A leucine on a short helix of the target lies where the binder's first and third helices meet, and side chains from both rest against it. The target is a DUF5067 domain-containing protein from Peribacillus simplex, possibly just one domain of it, and the binder is a helical miniprotein of 67 residues.

Target sequence: MMKKTLILISALTLSIIAGCGNQEEGTKNGSDSANKEATTENTNEEKETNNDLYFKDNEAKLNDLKIKITETKVIQAGEKGNEYGEKPVFAIWYETTNLSDKEIDPTTGWTAVFEAVQDNDPNAVNTLEVGGLPDDQFLDSQLETIKKDGTVKNAVAYELDDLETPVTLIATQGIGGDKLGEQTFNIK

Starting binder sequence: SRKEKFMKAVKGLIEVLLDLVEEGKVSEEQAEEVIEEIIEIIEKPDEDAQKHIMHLTQLIKKVVKSN

Predicted starting complex, target first:
Amino acid sequence: MMKKTLILISALTLSIIAGCGNQEEGTKNGSDSANKEATTENTNEEKETNNDLYFKDNEAKLNDLKIKITETKVIQAGEKGNEYGEKPVFAIWYETTNLSDKEIDPTTGWTAVFEAVQDNDPNAVNTLEVGGLPDDQFLDSQLETIKKDGTVKNAVAYELDDLETPVTLIATQGIGGDKLGEQTFNIK
Amino acid sequence: SRKEKFMKAVKGLIEVLLDLVEEGKVSEEQAEEVIEEIIEIIEKPDEDAQKHIMHLTQLIKKVVKSN
Repeated sequence: MMKKTLILISALTLSIIAGCGNQEEGTKNGSDSANKEATTENTNEEKETNNDLYFKDNEAKLNDLKIKITETKVIQAGEKGNEYGEKPVFAIWYETTNLSDKEIDPTTGWTAVFEAVQDNDPNAVNTLEVGGLPDDQFLDSQLETIKKDGTVKNAVAYELDDLETPVTLIATQGIGGDKLGEQTFNIK
Repeated sequence: SRKEKFMKAVKGLIEVLLDLVEEGKVSEEQAEEVIEEIIEIIEKPDEDAQKHIMHLTQLIKKVVKSN
């Protein structure tokens, strides 16, 4: 009983020291009040009907960050970028821009926003397992904090369950957030 | 160092997890299970820090979806 309480208190203290994850605002999902003029349908530039948040055309735009996918590739098991893997991977190169004063790194930013699936089972969501870093040039930068308005490159990989079904990326407004959209990538 | 950057990312995930508990999106029991997984990983980290961070994030997302 007290053990659970002590664990949570310790983790809360650690979180405060870490100084990230003030996620209350992560839910500043434009409920109506977020856009006072959302009720005014279209005026001037104020018709920003939420064009600021999206996932389309290889780009995810959130309040705190922007992610642009620059290249995708299937890498077979044993090949460069997948030397120790047992399965082919879908590798994704991308750029992350930090739009906020928060400490964001390109790996945590990616994985908070994206989930990868192959829609090859009508009875279950097939979320793909993560692979290892597919590009060694990012080994030192993959978890490095991005300066506000800075842009850094990174890459991630997902293990493929088959070589036929396209990979679908689903973007959300952070962990537990609302869906922004999805995009499908052919792998053949 | 790479280890310091890894631990900073882990601390960020713990903060997110605890916020989710306070929001009622994750139970204390679920959070305890995730923390046990985190402890196991940080006690025996390998060089694949990206895979660990992404795996932990997927675990948190899965827990949120189960509520």

That leucine is the target's L143, contacted by the binder's K5, F6 and I53. Nearby, the binder's first helix pairs positive side chains with the target's acidic D140, E144 and E103, while its third helix lies across the target's T107, T111, V130 and V156. All structures and outcomes here are computed predictions, plausible but never checked by measurement.

Every change is made in the binder. Each design is built on, and compared with, the best sequence so far, called the parent sequence.

## Design 1: K11E and E22H

The predicted binding verdict on K11E with E22H is steady. In the first helix, the binder's K11 rests against the target's L14, whereas glutamate finds no lasting partner. Position 22 has none as either glutamate or histidine. The binder shifts on the target, but the L14 contact appears dispensable, and the parent sequence stays.

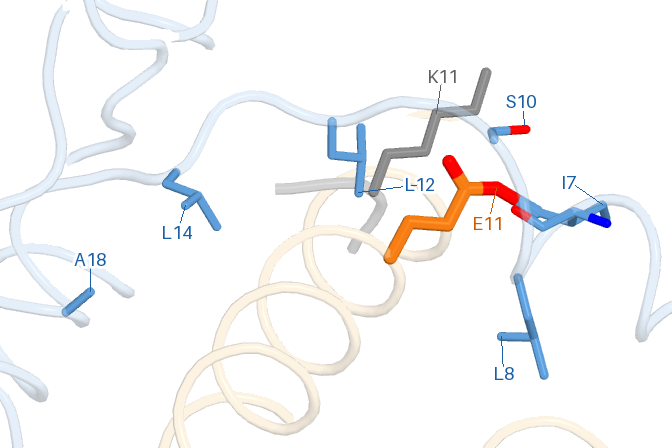
K11E near the target's S10, L12, L14 and A18, with the old side chain in gray, the new one in orange and target residues in blue. The close-ups each come from a single predicted structure, whose polar contacts are dashed; the text goes by what most predictions agree on, which may be fewer bonds.

## Design 2: Q50E

In this model, Q50E leaves the binder worse at binding the target. The binder's Q50, in the third helix, fits against the target's T107, L133 and V156 and hydrogen bonds to Q142 and the backbone of A155. Glutamate keeps only a packing contact with Q142. The binder's I53 gains the target's T108, but R2, F6 and K51 lose their contacts with L139, L143 and G131, respectively.

Glutamate has nearly the shape of glutamine, but it carries a charge and cannot donate a hydrogen bond. A partly nonpolar niche probably suits the neutral amide better. The change is dropped.

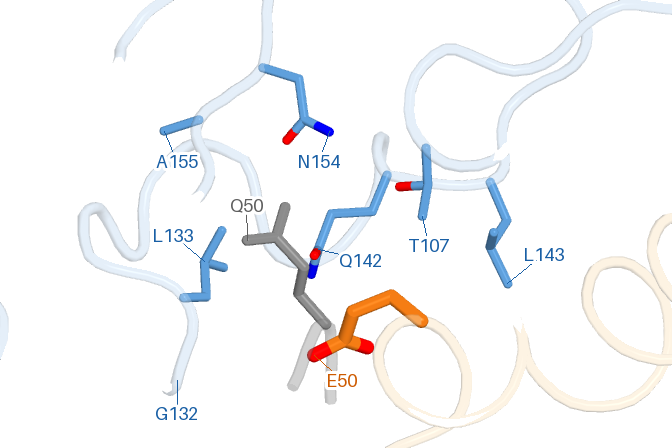
Q50E among the target's T107, L133, Q142 and A155.

## Design 3: D19E

With D19E, the modelled association with the target seems to hold. Neither acid makes a persistent target contact from this first-helix position, so an extra methylene group presumably has little to act on. The parent sequence keeps D19.

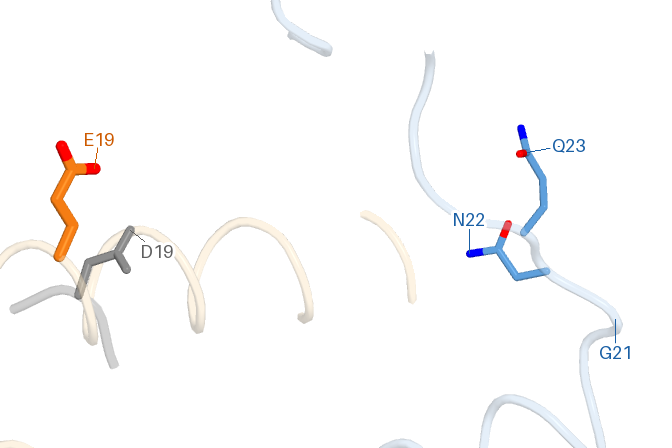
D19E near the target's G21, N22 and Q23.

## Design 4: K11R and E15L

Given K11R and E15L, predicted affinity will probably stay put. Arginine at binder position 11 gives up the lysine's contact with the target's L14. One turn along the helix, leucine finds no stable partner, just as E15 finds none. A hydrophobic side chain generally needs a surface to bury itself against before it can help. Neither change is kept.

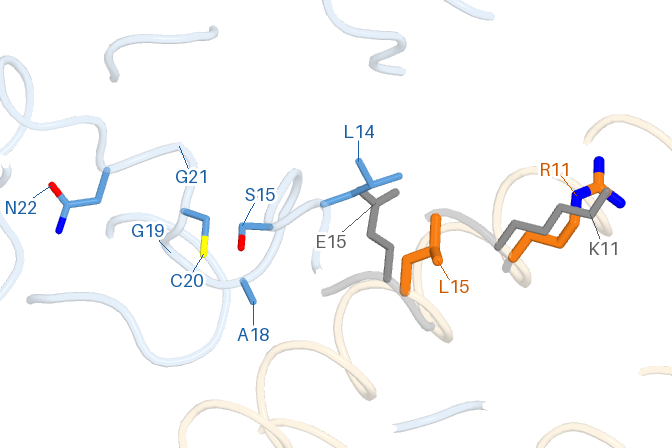
E15L and K11R near the target's L14, S15, A18 and G19.

## Design 5: R2K and F6I

For R2K with F6I, the computed verdict is that binding worsens. At the start of the first helix, the binder's R2 lies against the target's L139 and forms a salt bridge with D140, and lysine does neither. The ring of the binder's F6 rests on the target's L143, which the smaller isoleucine only grazes. In the third helix, Q58 also loses its hydrogen bond to the target's L128 backbone, and K61 its contact with A112.

Both changes preserve the broad chemical class yet seem to spoil the fit. This design cannot apportion the loss between them, and both are discarded.

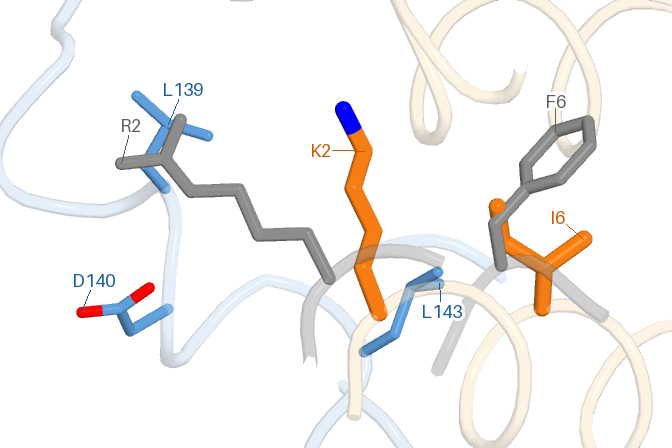
R2K and F6I beside the target's L139, D140 and L143.

## Design 6: E22Q

E22Q appears to leave the binder no better or worse at binding in the model. Position 22 again has no sustained contact with the target. The binder moves, with I53 gaining the target's T108 and Q58 losing its bond to the L128 backbone, but the net effect is negligible. The parent sequence stands.

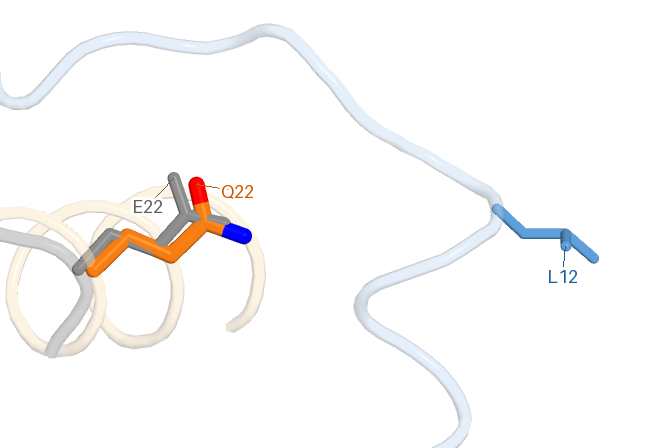
E22Q near the target's L12.

## Design 7: Q58R

With Q58R, the predicted association seems to improve. The binder's Q58, in the third helix, offers a hydrogen bond to the backbone of the target's L128. Arginine retains that bond and also lays its long side chain against T111 and V130. The gain plausibly comes from combining a hydrogen-bond donor with a stem that can cover nonpolar surface.

The binder also resettles. Its Q50 gains a hydrogen bond to the target's L133 backbone, I53 reaches T108, and T57 trades I175 for A112, while K65 loses its salt bridge with E115. The Q58R design becomes the parent sequence.

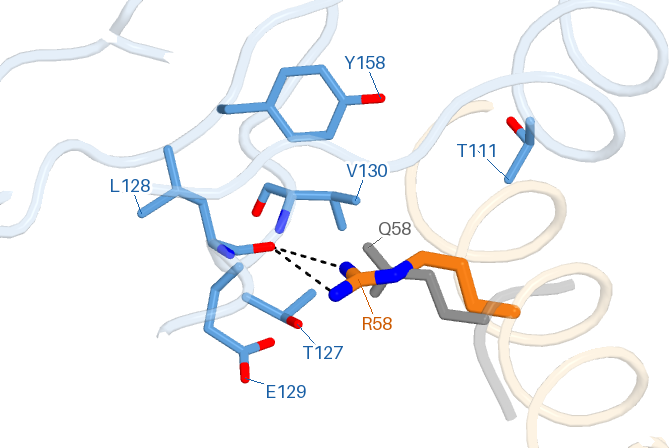
Q58R beside the target's T111, L128, V130 and Y158.

## Design 8: E32K

After E32K, affinity is expected to stay about where it is. In the current parent sequence, E32 of the second helix touches the target's M2. Lysine has no regular partner, and the binder's placement shifts. Tolerance of a reversed charge suggests that this contact contributes little. The change is not adopted.

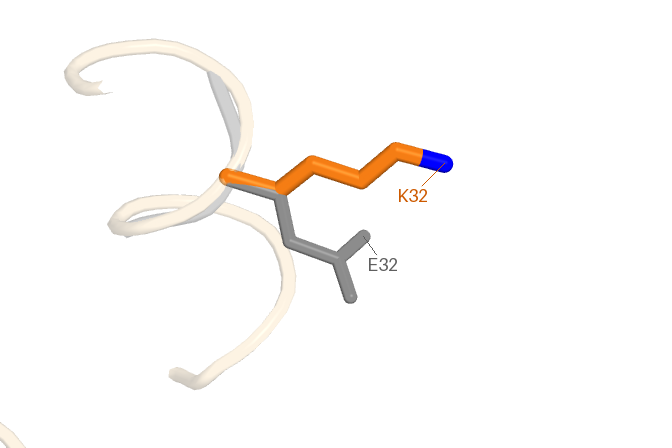
E32K, with the old binder laid onto the new pose and no target residue close enough to be drawn.

## Design 9: F6A and K61I

The predicted verdict on F6A with K61I is much worse binding. Alanine at binder position 6 no longer reaches the target's L143. In the third helix, the binder's K61 hydrogen bonds to the backbone of the target's T111 and F114, forms a salt bridge with E115, and lies against A112 and I175. Isoleucine merely rests on T111 and A112, and the binder adopts a different pose.

A lysine ammonium group can engage backbone carbonyls and an acid at once, which no hydrocarbon side chain can do. That loss is a likely contributor, but it cannot be separated from the loss of the F6 ring. Both changes are rejected.

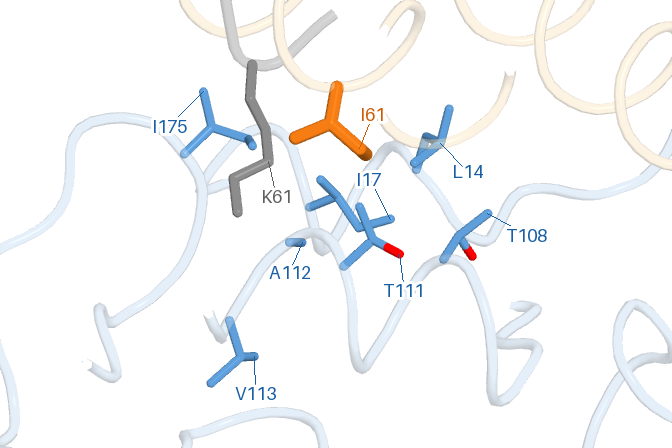
K61I near the target's T111, A112, V113 and I175.

## Design 10: R2K

In this model, R2K alone makes the binder far worse at binding the target. Lysine only brushes the target's D140, without arginine's salt bridge or its contact with L139. Farther away, the binder's K61 loses its salt bridge with E115, while T57 regains I175.

Positive charge evidently does not suffice here. Arginine's longer reach and flat guanidinium group probably let it pair with the acid while covering the neighboring leucine. R2K could therefore account for the loss in design 5, although the parent sequence differs, and the effect of F6I remains unknown. R2 stays.

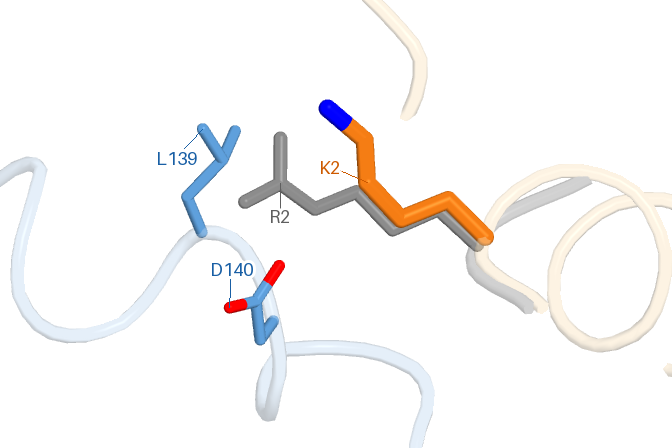
R2K beside the target's L139 and D140, with the old binder laid onto the new pose.

## Design 11: A49H and K65E

With A49H and K65E, the computed association appears to improve. Both positions belong to the third helix. The binder's A49 lightly touches the target's Q142 and L143, and histidine just skims L143. Position 65 has no lasting target contact before or after, and Q50 loses its hydrogen bond to the target's L133 backbone.

These contacts do not explain the gain, and neither change can be credited alone. Both pass into the new parent sequence.

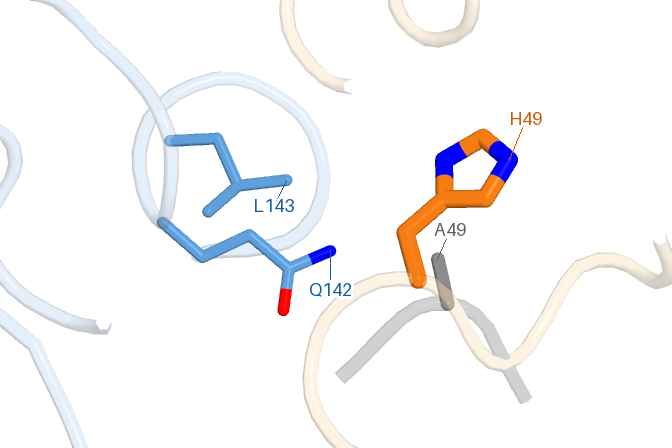
A49H beside the target's Q142 and L143.

## Design 12: E28D

In the event of E28D, modelled affinity will probably be unchanged. The binder's E28, in the second helix, touches the target's M2, a contact the shorter aspartate lacks. As the pose shifts, the binder's L18 picks up the target's I7 and K11 leaves I17. Contacts with the target's N-terminal helix seem easily exchanged, and the parent sequence is retained.

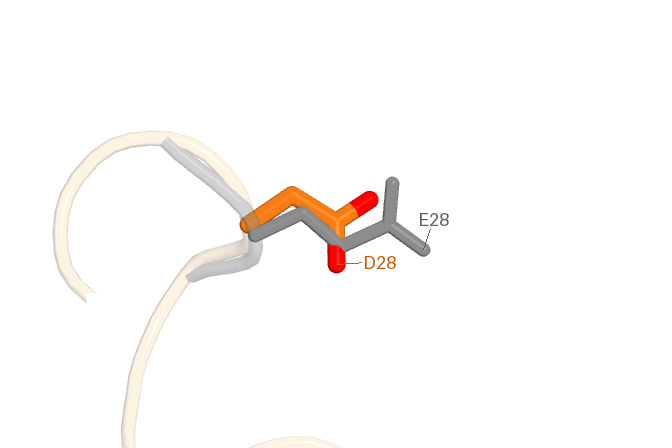
E28D, with the old binder superimposed on the new pose and no target residue near enough to show.

## Design 13: K5V

The computed binding verdict on K5V is steady. The binder's K5 hydrogen bonds to the target's D140 backbone, forms a salt bridge with E144, and lies against L143 and E144. Valine keeps only the packing. Elsewhere, the binder's Q50 gains a hydrogen bond to Q142 and K11 loses I17.

Unlike those at position 2, the polar interactions here seem expendable, perhaps because the packing survives or because the Q50 bond compensates. K5 remains in the parent sequence.

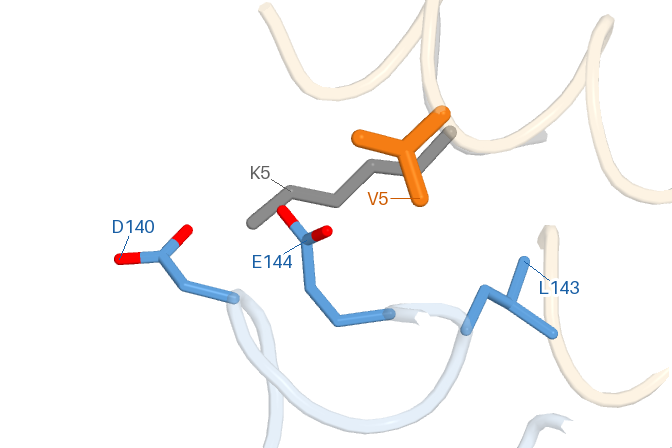
K5V beside the target's D140, L143 and E144.

## Design 14: E32A

In the model, E32A leaves the binder neither better nor worse at binding. The binder's E32 now hydrogen bonds to the target's T5, and alanine makes no stable contact. Water may replace such a bond at little cost. The change is set aside.

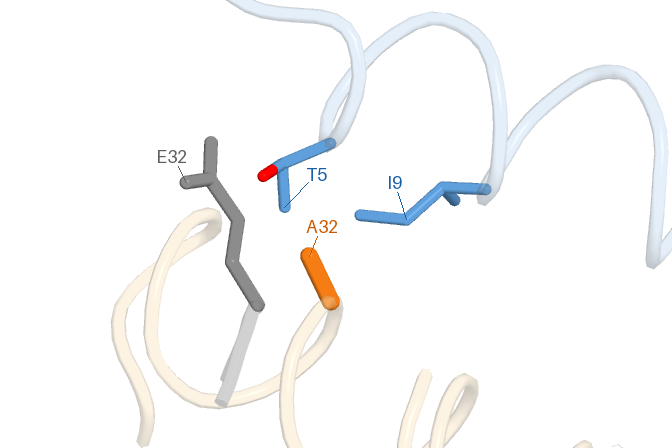
E32A near the target's T5 and I9.

## Design 15: K11R

With K11R alone, the predicted association seems to hold. The binder's K11 rests on the target's T13 and I17, whereas arginine, in a shifted pose, makes only glancing contact with A18 and G19. Together with designs 1 and 4, this suggests that position 11 has no fixed partner worth preserving. The parent sequence is unchanged.

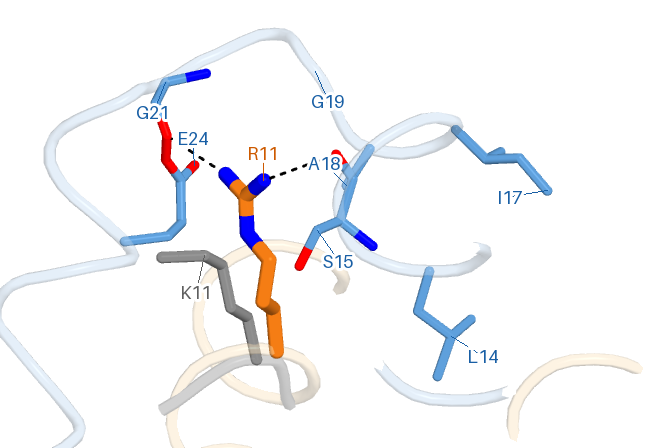
K11R near the target's L14, I17, A18 and G19.

## Design 16: E4R and E32I

Given E4R and E32I, affinity is predicted to stay put. The binder's E4, in the first helix, scarcely reaches the target's C20, and arginine finds no consistent partner. Isoleucine at position 32 gives up the hydrogen bond to the target's T5 without a replacement. Neither change is carried forward.

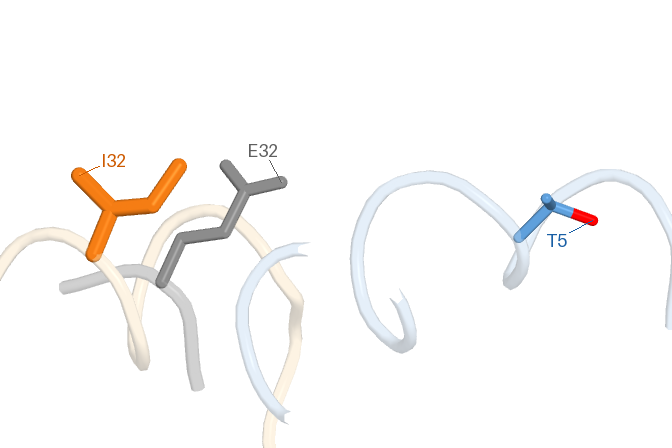
E32I near the target's T5.

## The resulting binder and its site

The best sequence is that of design 11, which carries A49H, Q58R and K65E. It is predicted to bind far better than the starting binder, and its interface is modelled with confidence.

Final binder sequence: SRKEKFMKAVKGLIEVLLDLVEEGKVSEEQAEEVIEEIIEIIEKPDEDHQKHIMHLTRLIKKVVESN

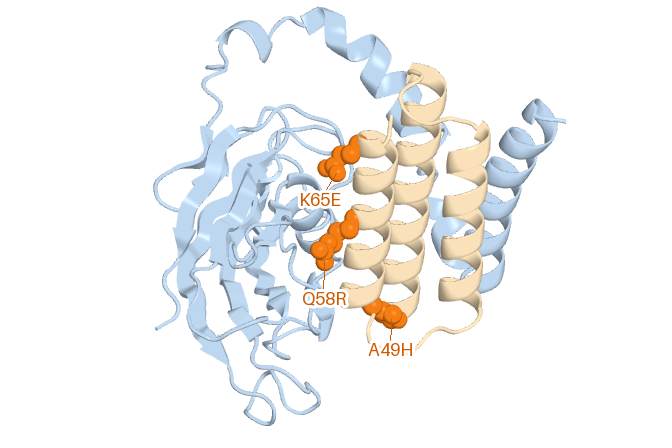
The whole final complex, with the target in pale blue, the binder in pale orange and the side chains that differ from the start as orange spheres.

The predictions favor arginine at binder position 2, against the target's L139 and D140, and neutral glutamine at position 50, among T107, L133 and V156. They also favor arginine at position 58, which covers the target's T111 and V130, bonds to the L128 backbone and, in the final complex, forms a salt bridge with E115. H49 and E65 are favored as a pair, for reasons the contacts leave open.

The binder's F6, on the target's L143, and K61, bonded to the T111 and F114 backbone and to E115, appear worth keeping, although neither is tested alone. I53 and M54 supply nonpolar packing between these points, with M54 on the target's T111, V130, V156 and Y158, but neither is varied.

The changes to avoid, on these predictions, are lysine at position 2, glutamate at position 50, and the combination of alanine at 6 with isoleucine at 61. Position 5 tolerates valine, and the substitutions tried at 4, 11, 15, 19, 22, 28 and 32 make little predicted difference. In the model, this target chiefly rewards side chains that place a hydrogen-bond donor precisely while covering the nonpolar surface beside it.